# Editing a minibinder against a DUF4145 domain-containing protein

The target is a DUF4145 domain-containing protein from Cyanobacteriota.

Target sequence: MTEPRRRAITALDNDIGQERYKLYKSSFSWIKKSIDDGYYLEAISIVESLITDRLESYLSLLFDKDFSFKTLGELIQAIRSDKLNKTDELLRCLVLNDLDHWRKARNKAAHEMVKIEDGKRVSWEERVKINKTVAEAGLELVRKIDNQIRKLRS

Starting binder sequence: MEEIIEFLSKGLNPEEQEALREIFEEFEERMSKASSGKEREAFFPVLREAFRKMVALAKGEDPDHVFALLRNVVQGLMILFSEFKEERRKRS

A model of the two together, with the target as the first chain:
Amino acid sequence: MTEPRRRAITALDNDIGQERYKLYKSSFSWIKKSIDDGYYLEAISIVESLITDRLESYLSLLFDKDFSFKTLGELIQAIRSDKLNKTDELLRCLVLNDLDHWRKARNKAAHEMVKIEDGKRVSWEERVKINKTVAEAGLELVRKIDNQIRKLRS
Amino acid sequence: MEEIIEFLSKGLNPEEQEALREIFEEFEERMSKASSGKEREAFFPVLREAFRKMVALAKGEDPDHVFALLRNVVQGLMILFSEFKEERRKRS
């Protein structure tokens, strides 16, 4: 088994992994375009995909183990459970405070789009504003997380 | 396409795998109908429909699972887009 095994694709071991890595370098334009066009939950999905990809890669290398297919919540918990403080201090602050807060906001946005509302409903206009706010906050957050992880890999 | 689906379907149940295939096939169809240079416009409507499918499949209250499924969708759509654009570029 090759290591690190985060899809074991960061090296030259298959073409799909190389294509995915290349595309993630341009993911910020996809997020921006999605927001500009009013696709806010879609933007949120792309943001989460990039964040989780960066965190999985970082954690897999740092701990020499496979973090593939973890949810965002599981990745945050893995960092929270790092009692030996192997993870970078600034990244840990971003993840445990900002990213976890964003995750909860993203949950609220998803729930109101699904409309399980046996109690309260917000207006359509308010739902759009919430989703846009979460998407825009996500774009800024993924920039910070990606930047910090890039510094740690250099 | 089959290599991409096989790679991204690890850990998914059969219903989730079928949904992934349907989503990727829809995306390729829309890209093929798009004018050159407008293939990216197919991405967001397909991702929106994928969101609805994955919410239905999750059957639960766990948004983490829904967005984990959507991550596989996003990854696949981006790979398919890159491959489609490269194929069109080779034909120019």

All structures and binding outcomes here are computed predictions, not measurements.

## Trial 1

What happens if the binder's Phe43 changes to Tyr in helix 3, and Asn72 to His in helix 4?

Result: Predicted binding is essentially unchanged, and the baseline, the best design so far, stays. Tyr43 meets target Trp30 and Ile46 as Phe did, suggesting room for a hydroxyl. His72 rests against target Phe69, whereas Asn only grazed target Arg7.

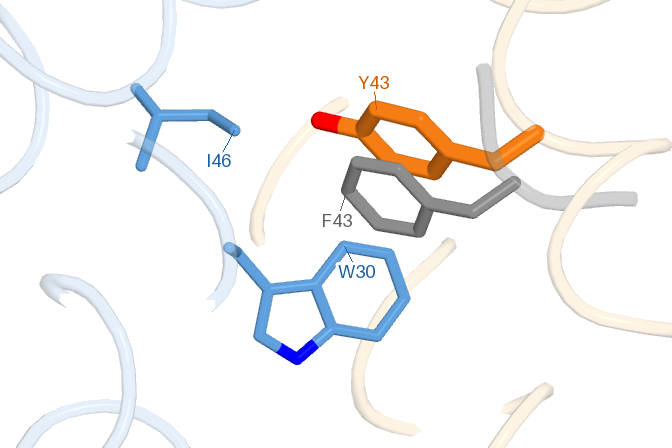
Phe43 to Tyr beside target Trp30 and Ile46, with the old side chain gray, the new one orange and target residues blue. The close-ups each come from a single predicted structure, whose polar contacts are dashed; the discussion ignores those that don't recur across predictions.

## Trial 2

How does the binder fare with Phe7 to Tyr in helix 1 and Arg40 to Pro in helix 3?

Result: The pair is predicted to be tolerated, without gain, and is not kept. The ring at position 7 trades target Arg7, Ile9 and Ile16 for Arg5 and Arg6. Pro40 retains the contact with target Trp30.

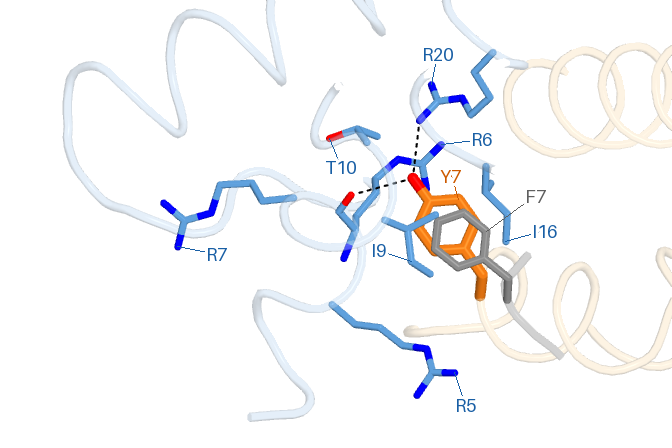
Phe7 to Tyr, with target Arg5, Arg6, Arg7, Ile9 and Ile16.

## Trial 3

What about the binder's Arg40 to Met, together with Phe67 to Trp in helix 4?

Result: The modelled interaction gets much weaker, so both are dropped. Met40 still touches target Trp30. Phe67 lay against target Ile44, Ser45, Glu48, Arg106 and Ala110, and Trp keeps all but Glu48. The larger ring may fit poorly, though the paired edits leave the cause uncertain.

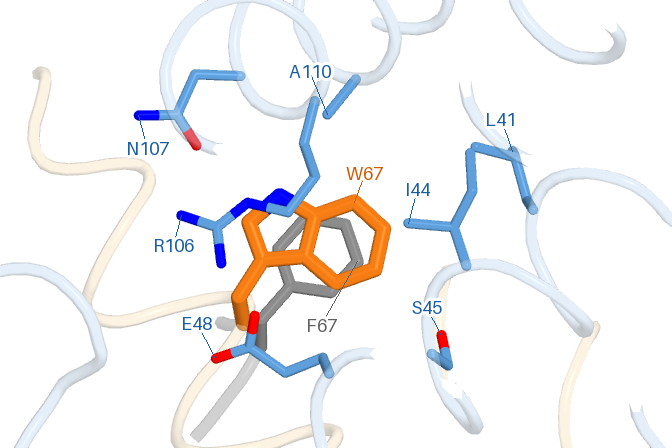
Phe67 to Trp among target Ile44, Ser45, Glu48, Arg106 and Ala110.

## Trial 4

What follows from the binder's Arg40 to Phe, plus Arg89 to Lys in helix 4?

Result: The calculation shows no clear preference, and the baseline stands. Phe40 adds target Lys33 to the existing Trp30 contact, but binder Phe44 loses Trp30, so the changes may cancel. Neither residue at position 89 steadily engages the target.

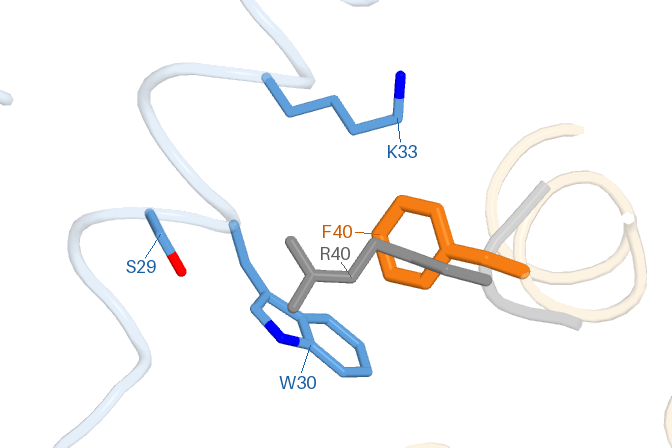
Arg40 to Phe beside target Trp30 and Lys33.

## Trial 5

How do Phe67 to Leu and Gln75 to Asn, both in the binder's helix 4, affect the design?

Result: They are predicted to be severely damaging and are discarded. The complex cannot be modelled reliably, so the new contacts are unknown. The edits remove the Phe67 ring and shorten a side chain that hydrogen-bonded to target Tyr24, and this trial cannot separate those effects.

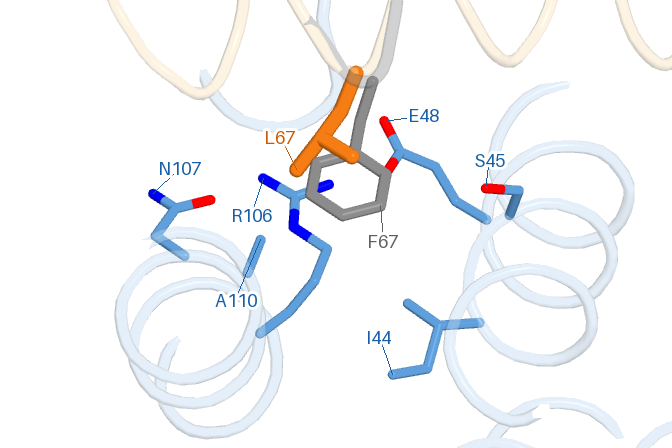
Phe67 to Leu, with target Ile44, Ser45, Glu48, Arg106 and Ala110.

## Trial 6

What does Asp64 to Asn do in the binder's helix 4?

Result: Predicted binding is reduced, and Asp stays. Its salt bridges to target Arg103 and Arg106 become hydrogen bonds with Asn, and the contact with target Thr71 disappears. Pairing with those arginines apparently outweighs any repulsion between Asp and nearby target Glu48.

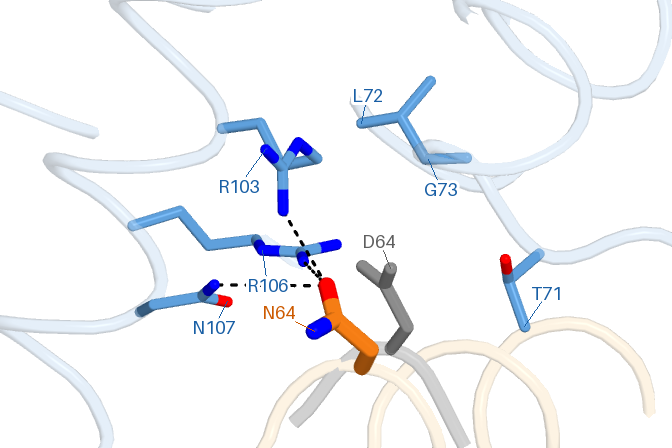
Asp64 to Asn near target Thr71, Arg103 and Arg106.

## Trial 7

What if the binder combines Phe7 to Tyr with Glu83 to Arg in helix 4?

Result: The pair is predicted to be advantageous and becomes the baseline. Tyr7 keeps target Ile16 but leaves Arg7 and Ile9. Glu83 had no lasting contact, whereas Arg83 forms a salt bridge with target Glu19. That charge pairing is a plausible contributor, although neither edit is tested alone.

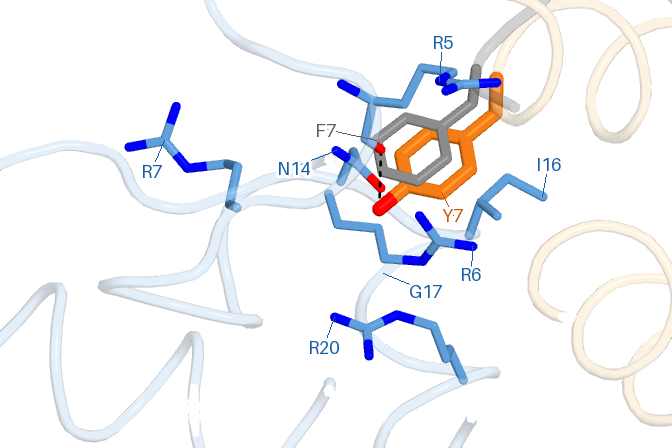
Phe7 to Tyr, with target Arg7, Ile16 and Arg20.

## Trial 8

How does the binder respond to Ser9 to Asp in helix 1 and Phe81 to Ile in helix 4?

Result: This variant is inferior by the score and is set aside. Asp9 reaches target Phe69, where Ser had no regular partner. Ile81 still meets target Trp30, perhaps less fully than a flat ring does. Binder Arg48 also loses packing with target Tyr39 and Glu42, so several causes are possible.

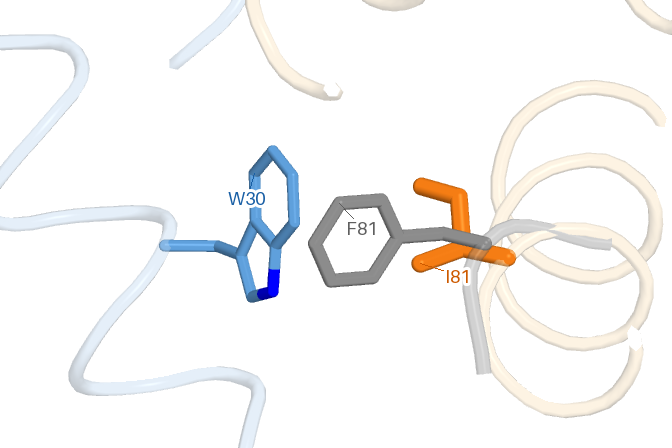
Phe81 to Ile beside target Trp30.

## Trial 9

What is the effect of the binder's Phe67 to Val on its own?

Result: The modelled interaction gets weaker, and Phe stays. Val touches target Glu48 and Arg106 but no longer reaches Ile44, Ser45 or Ala110. Binder Arg71 also loses its salt bridge to target Glu56. Together with the Trp and Leu variants, this suggests a site suited to Phe's particular size and shape.

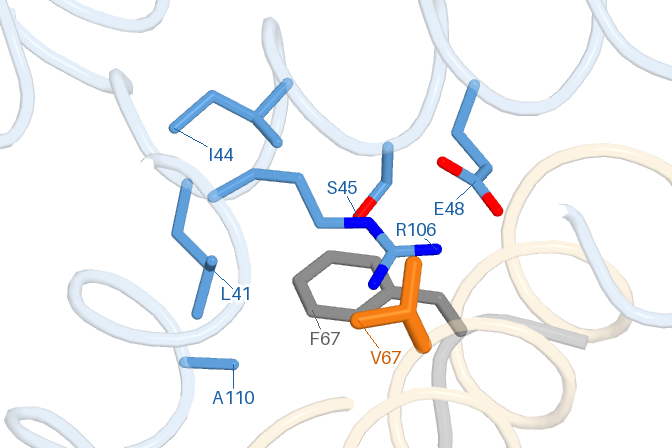
Phe67 to Val among target Ile44, Ser45, Glu48, Arg106 and Ala110.

## Trial 10

What comes of the binder's Leu47 to Ala in helix 3 and Leu70 to Ile in helix 4?

Result: The calculation strongly disfavors the pair, and neither is kept. Leu47 lay against target Glu42, a contact that Ala loses. Position 70 only brushes target Ser45 either way. The edits may disturb packing between the binder's own helices, since the interface changes alone hardly explain so large a drop.

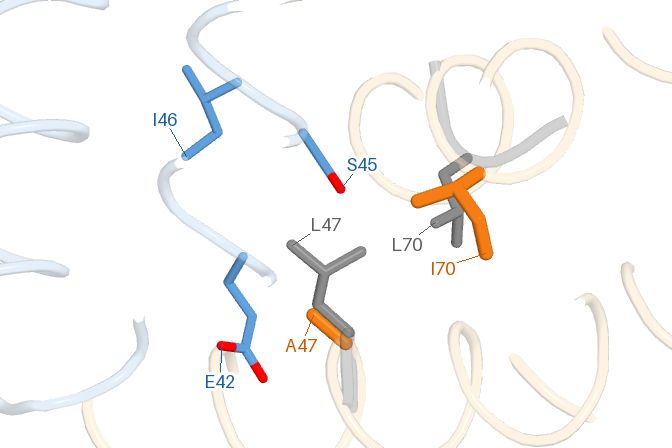
Leu47 to Ala and Leu70 to Ile, with target Glu42, Ser45 and Ile46.

## Trial 11

How does Pro63 to Met play out in the binder's helix 4?

Result: Predicted binding is improved, and Met63 joins the baseline. Pro touched only target Asn107, while Met also covers Ala110 and His111. Binder Glu61, in the adjoining loop, gains a hydrogen bond to that histidine. The long, flexible, nonpolar side chain probably fills space that Pro could not reach.

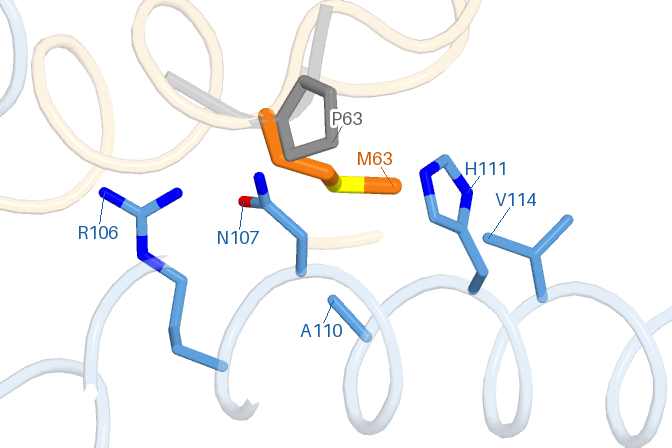
Pro63 to Met beside target Asn107, Ala110 and His111.

## Trial 12

What happens with the binder's Leu8 to Tyr in helix 1 and Arg40 to Gln?

Result: The calculation favors this pair, and both carry forward. Tyr8 lightly touches target Ile16 and Arg20, where Leu had no stable contact. Gln40 meets target Trp30 and Lys33, as Arg does in the preceding baseline. Removing a positive charge near that lysine might help, but uncharged Pro, Met and Phe brought no gain in their pairings, so the cause remains unclear.

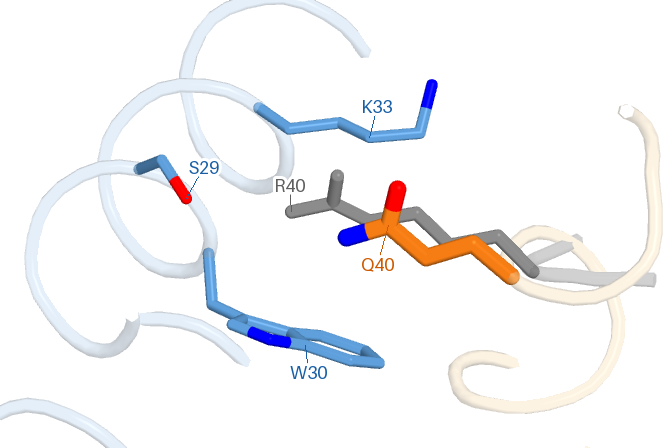
Arg40 to Gln beside target Trp30 and Lys33.

## Trial 13

What does the binder's Gln75 to Asn do by itself?

Result: It is predicted to be tolerated, with no clear gain, so Gln stays. In this baseline Gln75 hydrogen-bonds to target Arg20 and Asp53. The shorter amide preserves both bonds while losing contact with target Leu23. This points toward Phe67 to Leu as the main problem in trial 5, though the baseline has since changed.

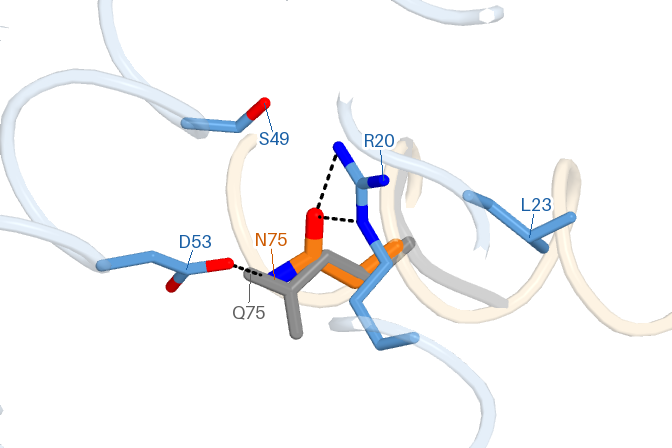
Gln75 to Asn near target Arg20, Leu23 and Asp53.

## Trial 14

How does the binder fare with Phe51 to Ser in helix 3 and Leu70 to Thr?

Result: Predicted binding is sharply reduced, and the baseline holds. Phe51 covered a nonpolar patch of target Leu41, Ala110 and Val114, whereas small, polar Ser touches only target Glu42. Thr70 skims target Ser45 as Leu did. Uncovering the patch is a likely cost, but both large drops involving Leu70 leave that position under suspicion too.

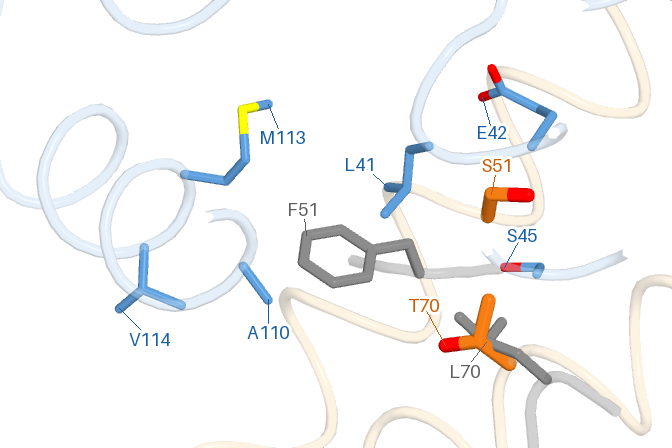
Phe51 to Ser and Leu70 to Thr, with target Leu41, Glu42, Ser45, Ala110 and Val114.

## Trial 15

What does Phe44 to Arg do in the binder's helix 3?

Result: The edit is predicted to be damaging and is dropped. Phe spanned target Lys33, Ser34, Tyr39 and Glu42, but Arg keeps only Tyr39. Binder Arg48 also loses its salt bridge to target Glu42. A broad, neutral ring seems to suit this surface better than a flexible, charged chain.

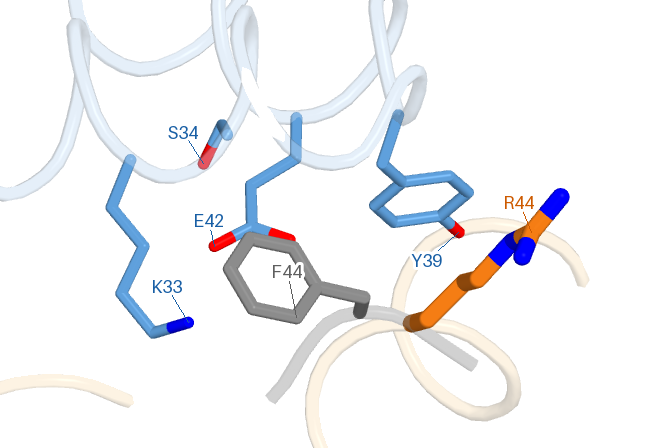
Phe44 to Arg among target Lys33, Ser34, Tyr39 and Glu42.

## Trial 16

What about Ile4 to Val in the binder's helix 1?

Result: The modelled interaction stays about the same, and Ile is retained. Both side chains only graze target Ile16, so trimming a carbon probably costs little.

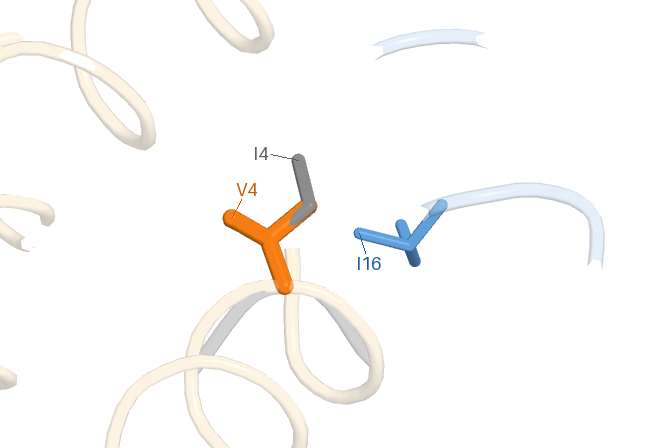
Ile4 to Val beside target Ile16.

## The best design

The baseline from trial 12 is the best overall. It carries Phe7 to Tyr, Leu8 to Tyr, Arg40 to Gln, Pro63 to Met and Glu83 to Arg. It is far superior to the start by the score, and its interface is predicted with confidence.

Final binder sequence: MEEIIEYYSKGLNPEEQEALREIFEEFEERMSKASSGKEQEAFFPVLREAFRKMVALAKGEDMDHVFALLRNVVQGLMILFSRFKEERRKRS

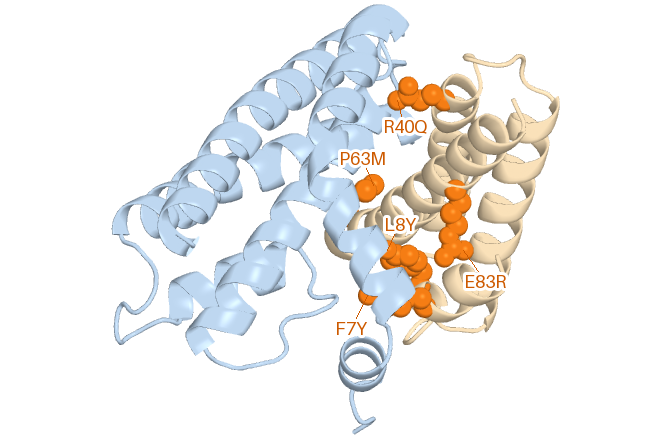
The final complex, with the target pale blue, the binder pale orange and side chains that differ from the start as orange spheres.

## What this target wants

The predictions favor an interface carried by the binder's helices 3 and 4. They prefer Phe67 against target Ile44, Ser45 and Ala110, Phe44 beside target Lys33 and Tyr39, and a long nonpolar Met63 reaching target His111. Paired edits give less certain support for Phe51 over target Leu41 and Val114, Phe81 at target Trp30, and leucines at binder positions 47 and 70.

Among polar residues, the calculation favors a negative charge at binder position 64, facing target Arg103 and Arg106. Arg83 opposite target Glu19 belongs to a favored pair, and either amide at position 75 can bond to target Arg20 and Asp53. Binder positions 4, 40 and 43 appear more forgiving.

The predictions argue against replacing Phe67 with the larger or smaller residues tried, neutralizing Asp64, putting Arg at position 44, or shrinking the large nonpolar side chains of the binder's helix 3.